Designing an antibody Fv against a BlaI/MecI/CopY family transcriptional regulator

The target is a BlaI/MecI/CopY family transcriptional regulator from Tessaracoccus sp. OH4464_COT-324, and the sequence shown may be only one domain of it. The chemical problem is a mixed surface. Helices supply Val27, Ala28, His31, Tyr42, Thr43 and Met46, strands supply Arg60, Leu62, Ala66 and Trp67, and a loop adds Asn64 and Arg65. A binder therefore has to satisfy positive charge, aromatic rings and greasy patches side by side. The binder is an antibody Fv with a heavy and a light chain, numbered sequentially along each chain as shown. Everything here is computed: the complexes are modelled structures, and better or worse is judged from those models, not from any measurement.

Target sequence: MVRMAPRGELEQRVMELLWAAQQPRTVAELHAELLAQRSLAYTTVMTVLDRLAKKGMASRRLVNRAWRYEPAEPQHIVVAREMHQHLVGLAPEMRDKVLARFQQLLDG

Starting antibody, the first parent sequence: VH: QVQLQESGPGLVAPSQSLSITCTVSGFSLTDYIVNWVRQPPGKGLEWLGMIDDEGNPTYNSALKSRLSISKDNSKSQVFLKMNSLHTDDTARYYCAREIDRIIDYWGQGTTLTVSS VL: DIVLTQSPASLSASVGETVTITCRASGNVGKYLAWYQQKQGKSPQLLVYYYQYLADGVPSRFSGSGSGTQYSLKINSLQPDDFGSYYCQHIDADTVTFGGGTKLEIK

Here is the predicted structure of the unmutated complex.
Amino acid sequence: MVRMAPRGELEQRVMELLWAAQQPRTVAELHAELLAQRSLAYTTVMTVLDRLAKKGMASRRLVNRAWRYEPAEPQHIVVAREMHQHLVGLAPEMRDKVLARFQQLLDG
Amino acid sequence: QVQLQESGPGLVAPSQSLSITCTVSGFSLTDYIVNWVRQPPGKGLEWLGMIDDEGNPTYNSALKSRLSISKDNSKSQVFLKMNSLHTDDTARYYCAREIDRIIDYWGQGTTLTVSS
Amino acid sequence: DIVLTQSPASLSASVGETVTITCRASGNVGKYLAWYQQKQGKSPQLLVYYYQYLADGVPSRFSGSGSGTQYSLKINSLQPDDFGSYYCQHIDADTVTFGGGTKLEIK
Repeated sequence: MVRMAPRGELEQRVMELLWAAQQPRTVAELHAELLAQRSLAYTTVMTVLDRLAKKGMASRRLVNRAWRYEPAEPQHIVVAREMHQHLVGLAPEMRDKVLARFQQLLDG
Repeated sequence: QVQLQESGPGLVAPSQSLSITCTVSGFSLTDYIVNWVRQPPGKGLEWLGMIDDEGNPTYNSALKSRLSISKDNSKSQVFLKMNSLHTDDTARYYCAREIDRIIDYWGQGTTLTVSS
Repeated sequence: DIVLTQSPASLSASVGETVTITCRASGNVGKYLAWYQQKQGKSPQLLVYYYQYLADGVPSRFSGSGSGTQYSLKINSLQPDDFGSYYCQHIDADTVTFGGGTKLEIK
């Protein structure tokens, strides 16, 4: 978790689960998946999902008496936007140097 | 904090009507289903009905002809009305929040006594 | 409509004992079975949802299990605070159904 997003660790984990899912997920389903990794309250997951929906990171629909959540956008779109935000304040020459360095890190 | 609180008349004569108000806080009625459940003294729980996020009610079929559930989202209130009361309607009445087919928070309940 | 039959209707046990309460459904309930605890004079409180997952703050000595039409709530090492009534419950798209309850009393 080096320098990417202002999004909290649990919010990021929830988004990763939503992006990996083949279909929309309920609060209870996501809570059950997260419990396999750590102890946490389902009301915490509920609050996180509500916050993500209000930020426009997730969308939701009520189906058969349950809210179903899915990502508002594909992961690559969101990640690319977040990466771009780190570059916005840089002078063009500094931006070019950062991008060249980033590519070297990818080629490792 | 999620809270639900029921308020009702306490004592009502037979054949009259009941009105109970559930006031909620800590969540929006546009995001959750609210159920009504009653419990006669010393007996089990009986579901009465619910109102969904869009304001559409569904009722226990045995009681449907006497029940009406509505809400006011701006006041954070859900209303239960029941007509043609009998002494068998004496019970503690609860409202309860539902998410994902899980009823997770209950009010403290309000007691209705139907007696002449 | 699904009917939920709980057994036993009442049960006496001592602190430290392990007890099991059962709930039999008249048809398939899928995962949508829950357990509630109700102490004397209080509102019901959620213990277990989706037949097997503990609600927030519920001690791990409680566990839910089941398959098909048979579901159980197990309480290991009973504590004084565990005495009261227990209800199973099912929700489908149109209805909510409760079991008849099990009263757990101190021996």

The model doesn't settle on a reliable placement for this starting antibody, so its contacts can't be read. Each candidate below is compared with the parent sequence of that moment.

1. As a result of heavy Asp100 to Phe and light Tyr49 to Ser, affinity toward the target is predicted to be lost. Heavy 100 sits in CDR-H3, and light 49 is a framework residue just before CDR-L2. Neither the parent sequence nor this candidate has a dependable pose, so no contact explains the drop. Phe does swap a charged side chain for a large greasy one, but which substitution matters is unknown. The parent sequence stays as it was.

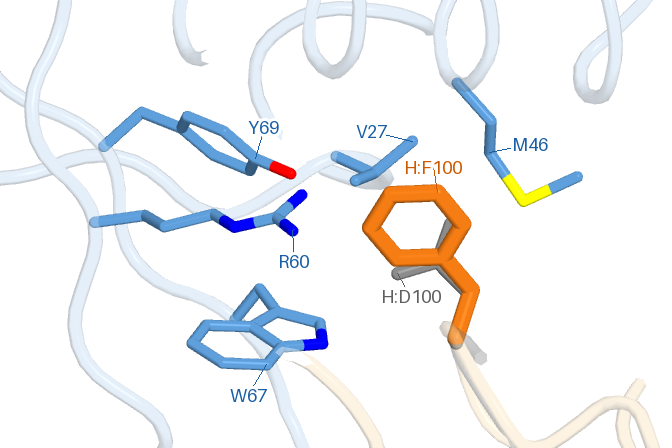
Close-up of heavy Asp100 to Phe, old side chain gray and new one orange, with the old binder laid onto the new pose and target residues Val27, Met46, Arg60, Trp67 and Tyr69 in blue. Here and below, any dashes link polar atoms that lie close in one sampled model; the text follows the consensus of the predictions, so the two can differ.

2. With heavy Asp100 to Asn and light Ala93 to Glu, this binder is predicted to grip the target better. The complex now has a readable pose. Heavy Asn100, in CDR-H3, hydrogen-bonds to target Tyr42 and to the backbone of target Trp67. Light Glu93, in CDR-L3, rests against target Asn64. A neutral amide that can both donate and accept hydrogen bonds plausibly suits this polar spot, though the two changes were made together. This candidate becomes the parent sequence.

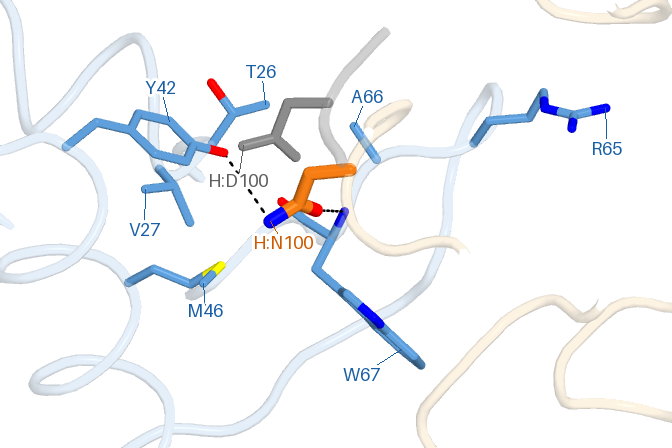
Close-up of heavy Asp100 to Asn, with target residues Thr26, Val27, Tyr42, Met46, Arg65, Ala66 and Trp67.

3. Mutant: heavy Asn100 to Glu, light Glu93 to Ala; predicted classification: affinity-reducing. In the parent sequence, heavy Asn100 bonds to target Tyr42 and the Trp67 backbone, while light Glu93 lies against target Asn64. With both replaced, the pose is no longer reliable and none of those contacts can be counted. Glu is longer than Asn and charged, which may not suit position 100, but returning light 93 to Ala could contribute too. The parent sequence is kept.

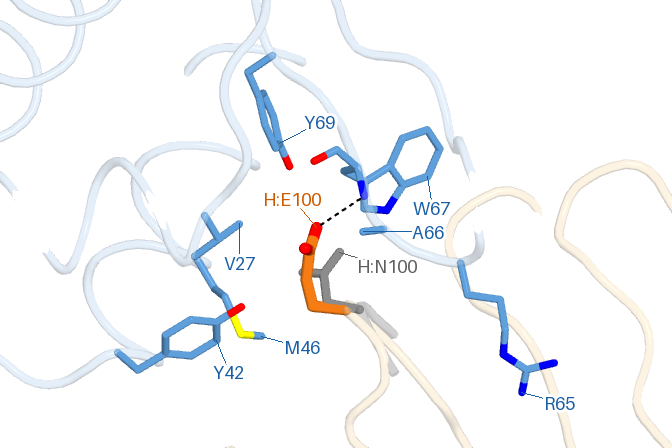
Close-up of heavy Asn100 to Glu, with target residues Val27, Tyr42, Met46, Arg65, Ala66, Trp67 and Tyr69.

4. As a result of heavy Asn35 to Tyr, affinity toward the target is predicted to be lost, and by a wide margin. This CDR-H1 residue hydrogen-bonds to target Arg65 in the parent sequence. The candidate has no trustworthy pose in which to look for a replacement bond. Because this is a single substitution, the predicted loss belongs to it. Tyr can still hydrogen-bond, so its much greater bulk is the likelier problem. The parent sequence is unchanged.

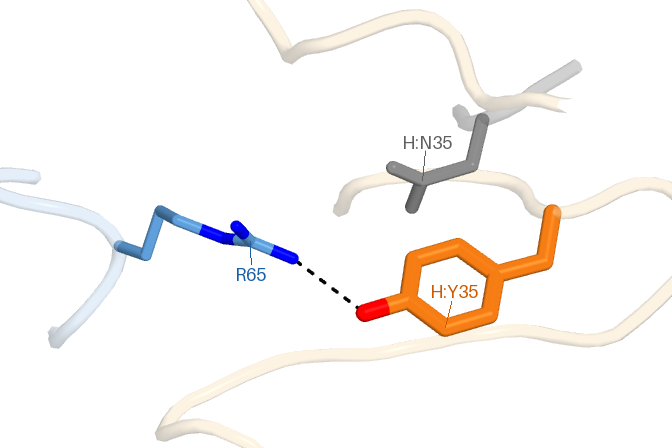
Close-up of heavy Asn35 to Tyr, with target residue Arg65.

5. With heavy Ile102 to Leu and light Asp92 to Thr, this binder is predicted to grip the target worse. Heavy Ile102, in CDR-H3, sits against the ring of target Tyr42, and light Asp92, in CDR-L3, makes only slight contact with target Arg65. The candidate's pose is too uncertain to show what either new residue does. Leu is about as greasy as Ile, so a loss of hydrophobic character wouldn't account for the result. The two effects can't be separated, and the parent sequence carries on.

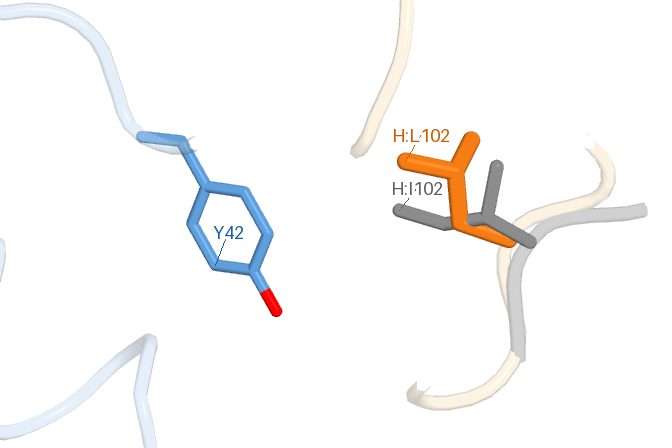
Close-up of heavy Ile102 to Leu, with target residue Tyr42.

6. Mutant: heavy Asn35 to Leu, light Asp92 to Glu; predicted classification: strongly affinity-reducing. Heavy Asn35 is again the residue bonded to target Arg65, and light Asp92 again touches that arginine only lightly. The new complex can't be placed reliably. Leu has no polar group with which to replace the bond from Asn, a plausible reason for the loss, although light Glu92 arrived at the same time. The parent sequence stays.

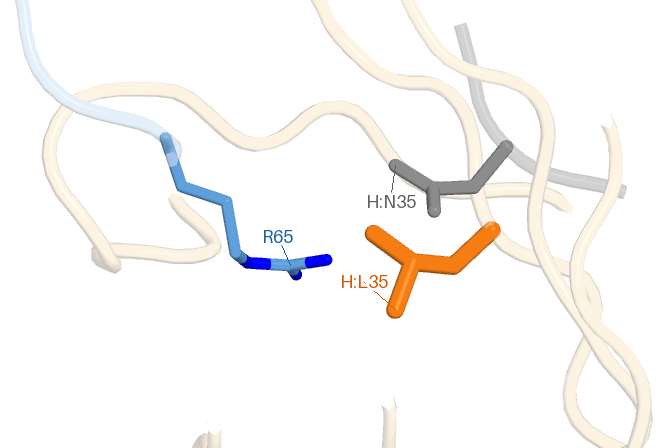
Close-up of heavy Asn35 to Leu, with target residue Arg65.

7. As a result of light Tyr53 to Asn, predicted affinity toward the target is neither gained nor lost. This CDR-L2 residue lies against target His31 in the parent sequence, and Asn makes no lasting contact in its place. Since this is the only change, the Tyr53 contact with His31 appears to add little in the model. The substitution isn't carried forward.

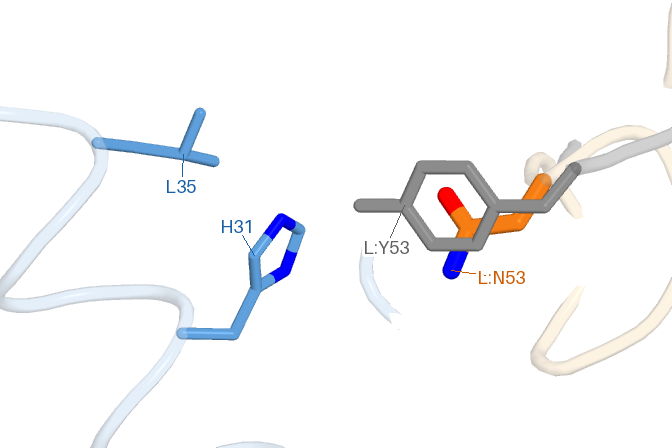
Close-up of light Tyr53 to Asn, with target residues His31 and Leu35.

8. With heavy Asn100 to Glu and heavy Ile102 to Val, this binder is predicted to grip the target far worse. Both residues are in CDR-H3 and both meet target Tyr42: Asn100 through a hydrogen bond, alongside its bond to the Trp67 backbone, and Ile102 through greasy contact. The candidate loses its dependable pose. Val is smaller than Ile and might fill the space against Tyr42 less well, but the pair hides each residue's share. The parent sequence remains.

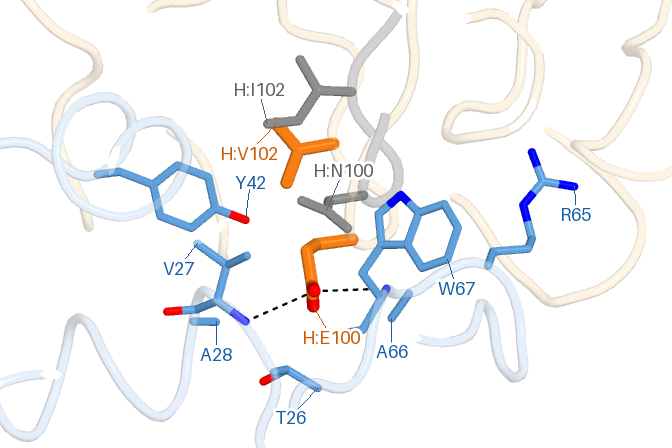
Close-up of heavy Asn100 to Glu and heavy Ile102 to Val, with target residues Thr26, Val27, Ala28, Tyr42, Arg65, Ala66 and Trp67.

9. Mutant: heavy Ile33 to Leu, light Val96 to Thr; predicted classification: affinity-enhancing. Heavy Ile33, in CDR-H1, touches target Leu62 and Arg65; Leu33 keeps Leu62 only. Light Val96, in CDR-L3, merely grazes Arg65, whereas Thr96 hydrogen-bonds to it. The backbones of light Asp92 and Thr95 also gain hydrogen bonds to Arg65. Thr brings a hydroxyl that Val lacks, which probably helps beside an arginine, but the pair isn't separated. Both substitutions enter the parent sequence.

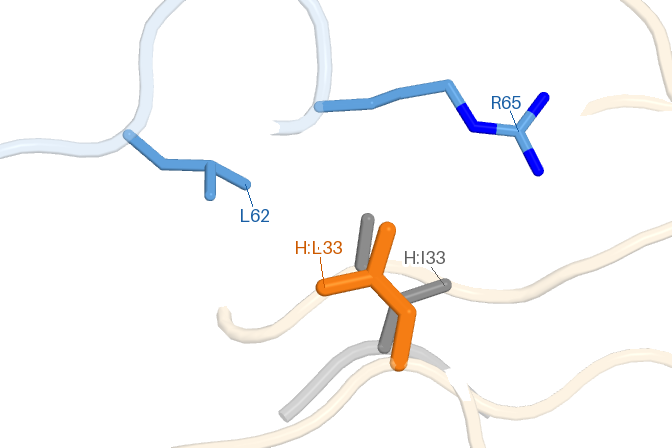
Close-up of heavy Ile33 to Leu, with target residues Leu62 and Arg65.

10. As a result of heavy Leu33 to Phe and heavy Met50 to Leu, affinity toward the target is predicted to be lost. Phe33, in CDR-H1, holds on to target Leu62 and adds Arg65. Leu50, in CDR-H2, has only a faint contact with Arg65, where Met50 had a firm one. Elsewhere, the heavy Asp31 backbone loses its bond to target Trp67, and light Glu93 loses Asn64. The extra bulk of Phe may disturb its surroundings, but Met50 changed too. The parent sequence stands.

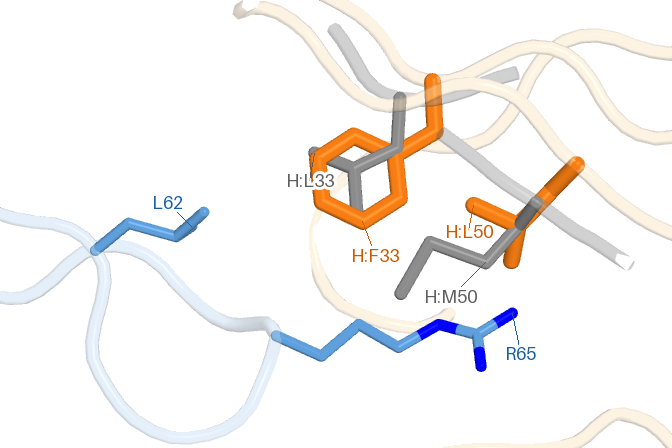
Close-up of heavy Leu33 to Phe and heavy Met50 to Leu, with target residues Leu62 and Arg65.

11. With light Tyr53 to Leu, this binder is predicted to grip the target better. Tyr53 lies against target His31, while Leu53 moves its contact to target Tyr42. A compact greasy side chain against an aromatic ring is a reasonable match, and as a lone substitution it earns the predicted gain. Leu53 joins the parent sequence.

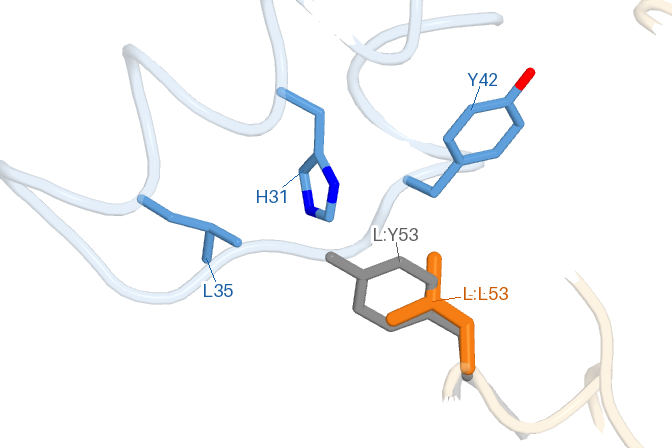
Close-up of light Tyr53 to Leu, with target residues His31, Leu35 and Tyr42.

12. Mutant: heavy Asp53 to Gly, light Tyr49 to Asn; predicted classification: strongly affinity-reducing. In the parent sequence, heavy Asp53 of CDR-H2 rests against target Trp67, and framework light Tyr49 against target Tyr42. Neither replacement holds a lasting contact. Light Leu53 gains His31, but three heavy-chain contacts go: the Asp31 backbone bond to Trp67, Leu33 against Leu62, and the Asn100 bond to Tyr42. Both new side chains are smaller, which probably leaves the aromatic residues less covered. The parent sequence is retained.

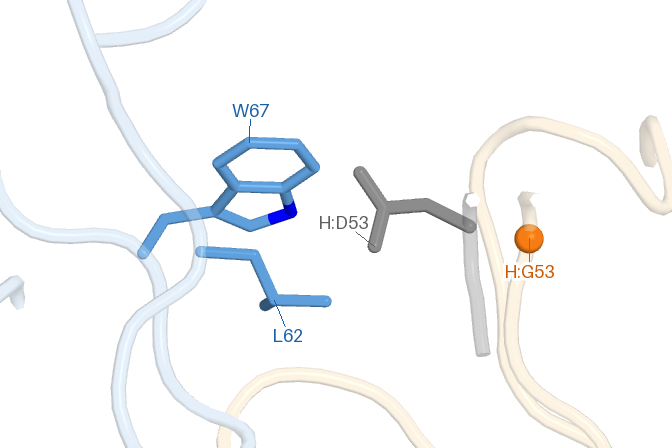
Close-up of heavy Asp53 to Gly, with target residues Leu62 and Trp67.

13. As a result of heavy Asp31 to Glu and heavy Arg101 to Glu, affinity toward the target is predicted to be lost. Asp31, in CDR-H1, forms a salt bridge with target Arg60; Glu31 doesn't, though its backbone still bonds to Trp67. Arg101, in CDR-H3, loses its side-chain bond to the backbone of target Asn64, but position 101 keeps its backbone bond and its contact with Arg65. Glu has the same charge as Asp, so the lost salt bridge may reflect its extra length. The shares are unresolved, and the parent sequence is unchanged.

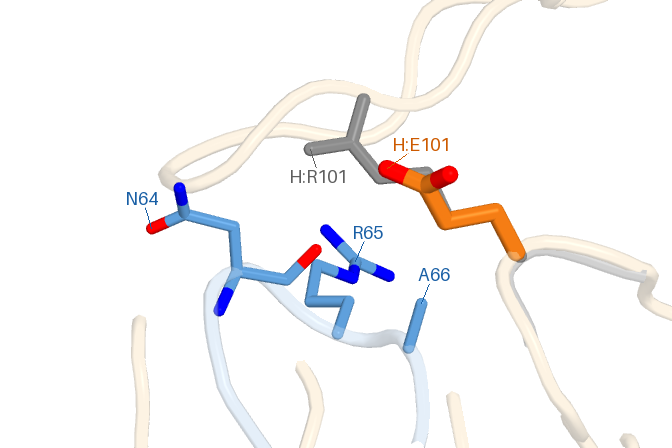
Close-up of heavy Arg101 to Glu, with target residues Asn64, Arg65 and Ala66.

14. With heavy Thr30 to Leu and heavy Glu98 to Tyr, this binder is predicted to grip the target far worse. Thr30, in CDR-H1, only brushes target Arg60 and Trp67, while Glu98, in CDR-H3, forms a salt bridge with target Arg65. The candidate has no reliable pose. Tyr has no negative charge to offer Arg65, a likely part of the loss, though Thr30 changed as well. The parent sequence is kept.

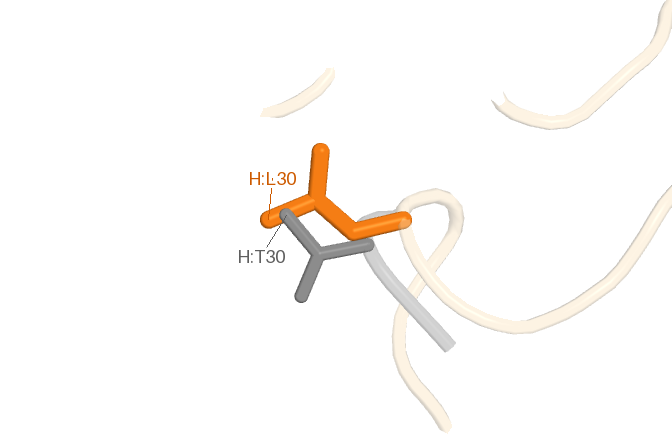
Close-up of heavy Thr30 to Leu, with no target residue close enough to be drawn.

15. Mutant: light Lys31 to Met, light Asp94 to Lys; predicted classification: affinity-enhancing. Position 31, in CDR-L1, brushes target Ala28 before and after, and position 94, in CDR-L3, does the same with target Arg65. The contacts therefore don't explain the gain. Lys beside an arginine isn't an obvious charge match, so it makes a poor general rule. Both substitutions enter the parent sequence.

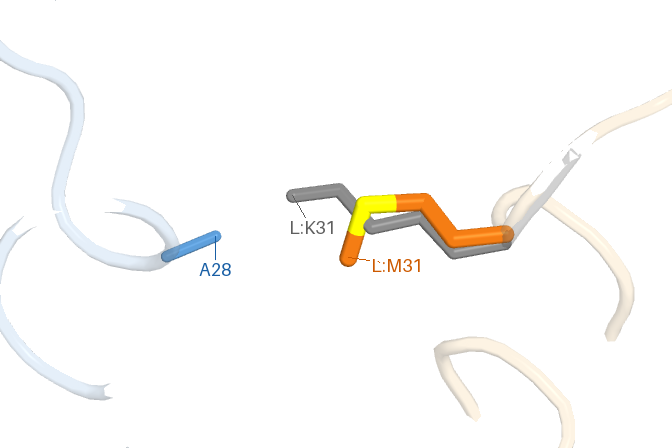
Close-up of light Lys31 to Met, with target residue Ala28.

That last candidate is the overall best, predicted to be far better than the starting antibody and modelled with a confident interface.

Final antibody: VH: QVQLQESGPGLVAPSQSLSITCTVSGFSLTDYLVNWVRQPPGKGLEWLGMIDDEGNPTYNSALKSRLSISKDNSKSQVFLKMNSLHTDDTARYYCAREINRIIDYWGQGTTLTVSS VL: DIVLTQSPASLSASVGETVTITCRASGNVGMYLAWYQQKQGKSPQLLVYYYQLLADGVPSRFSGSGSGTQYSLKINSLQPDDFGSYYCQHIDEKTTTFGGGTKLEIK

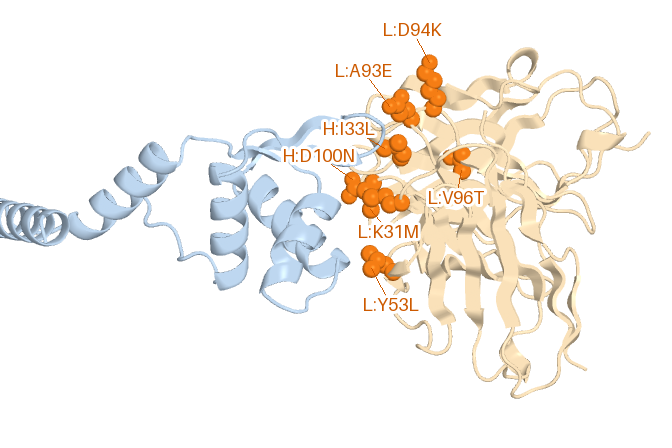
The whole final complex, target pale blue and binder pale orange, with side chains that differ from the starting antibody as orange spheres.

What does this target want from a binder? The predictions favor building around target Arg65. Heavy Asn35 hydrogen-bonds to it, and both replacements tried there, Tyr alone and Leu in a pair, are predicted to be far worse. Heavy Glu98 gives it a negative partner, and light Thr96 gives it a hydroxyl. Heavy Asp31 plays the acidic role for Arg60, where the longer Glu loses the salt bridge.

Around target Tyr42 and Trp67, the predictions favor Asn at heavy 100; every candidate with Phe or Glu there does worse, always alongside a second change. Ile at heavy 102, Tyr at light 49 and Leu at light 53 cover Tyr42, and only the last is supported by a substitution made alone. Heavy Asp53 is worth keeping against Trp67, and Leu at heavy 33 suits target Leu62 better than the bulkier Phe appears to, again from paired changes.

The things to avoid are bulk or lost polarity at heavy 35, loss of the acid at heavy 98, and trimming heavy 53 and light 49 together. The gain from light Met31 and Lys94 is best treated as an unexplained prediction, and whether any of these antibodies really binds remains unknown.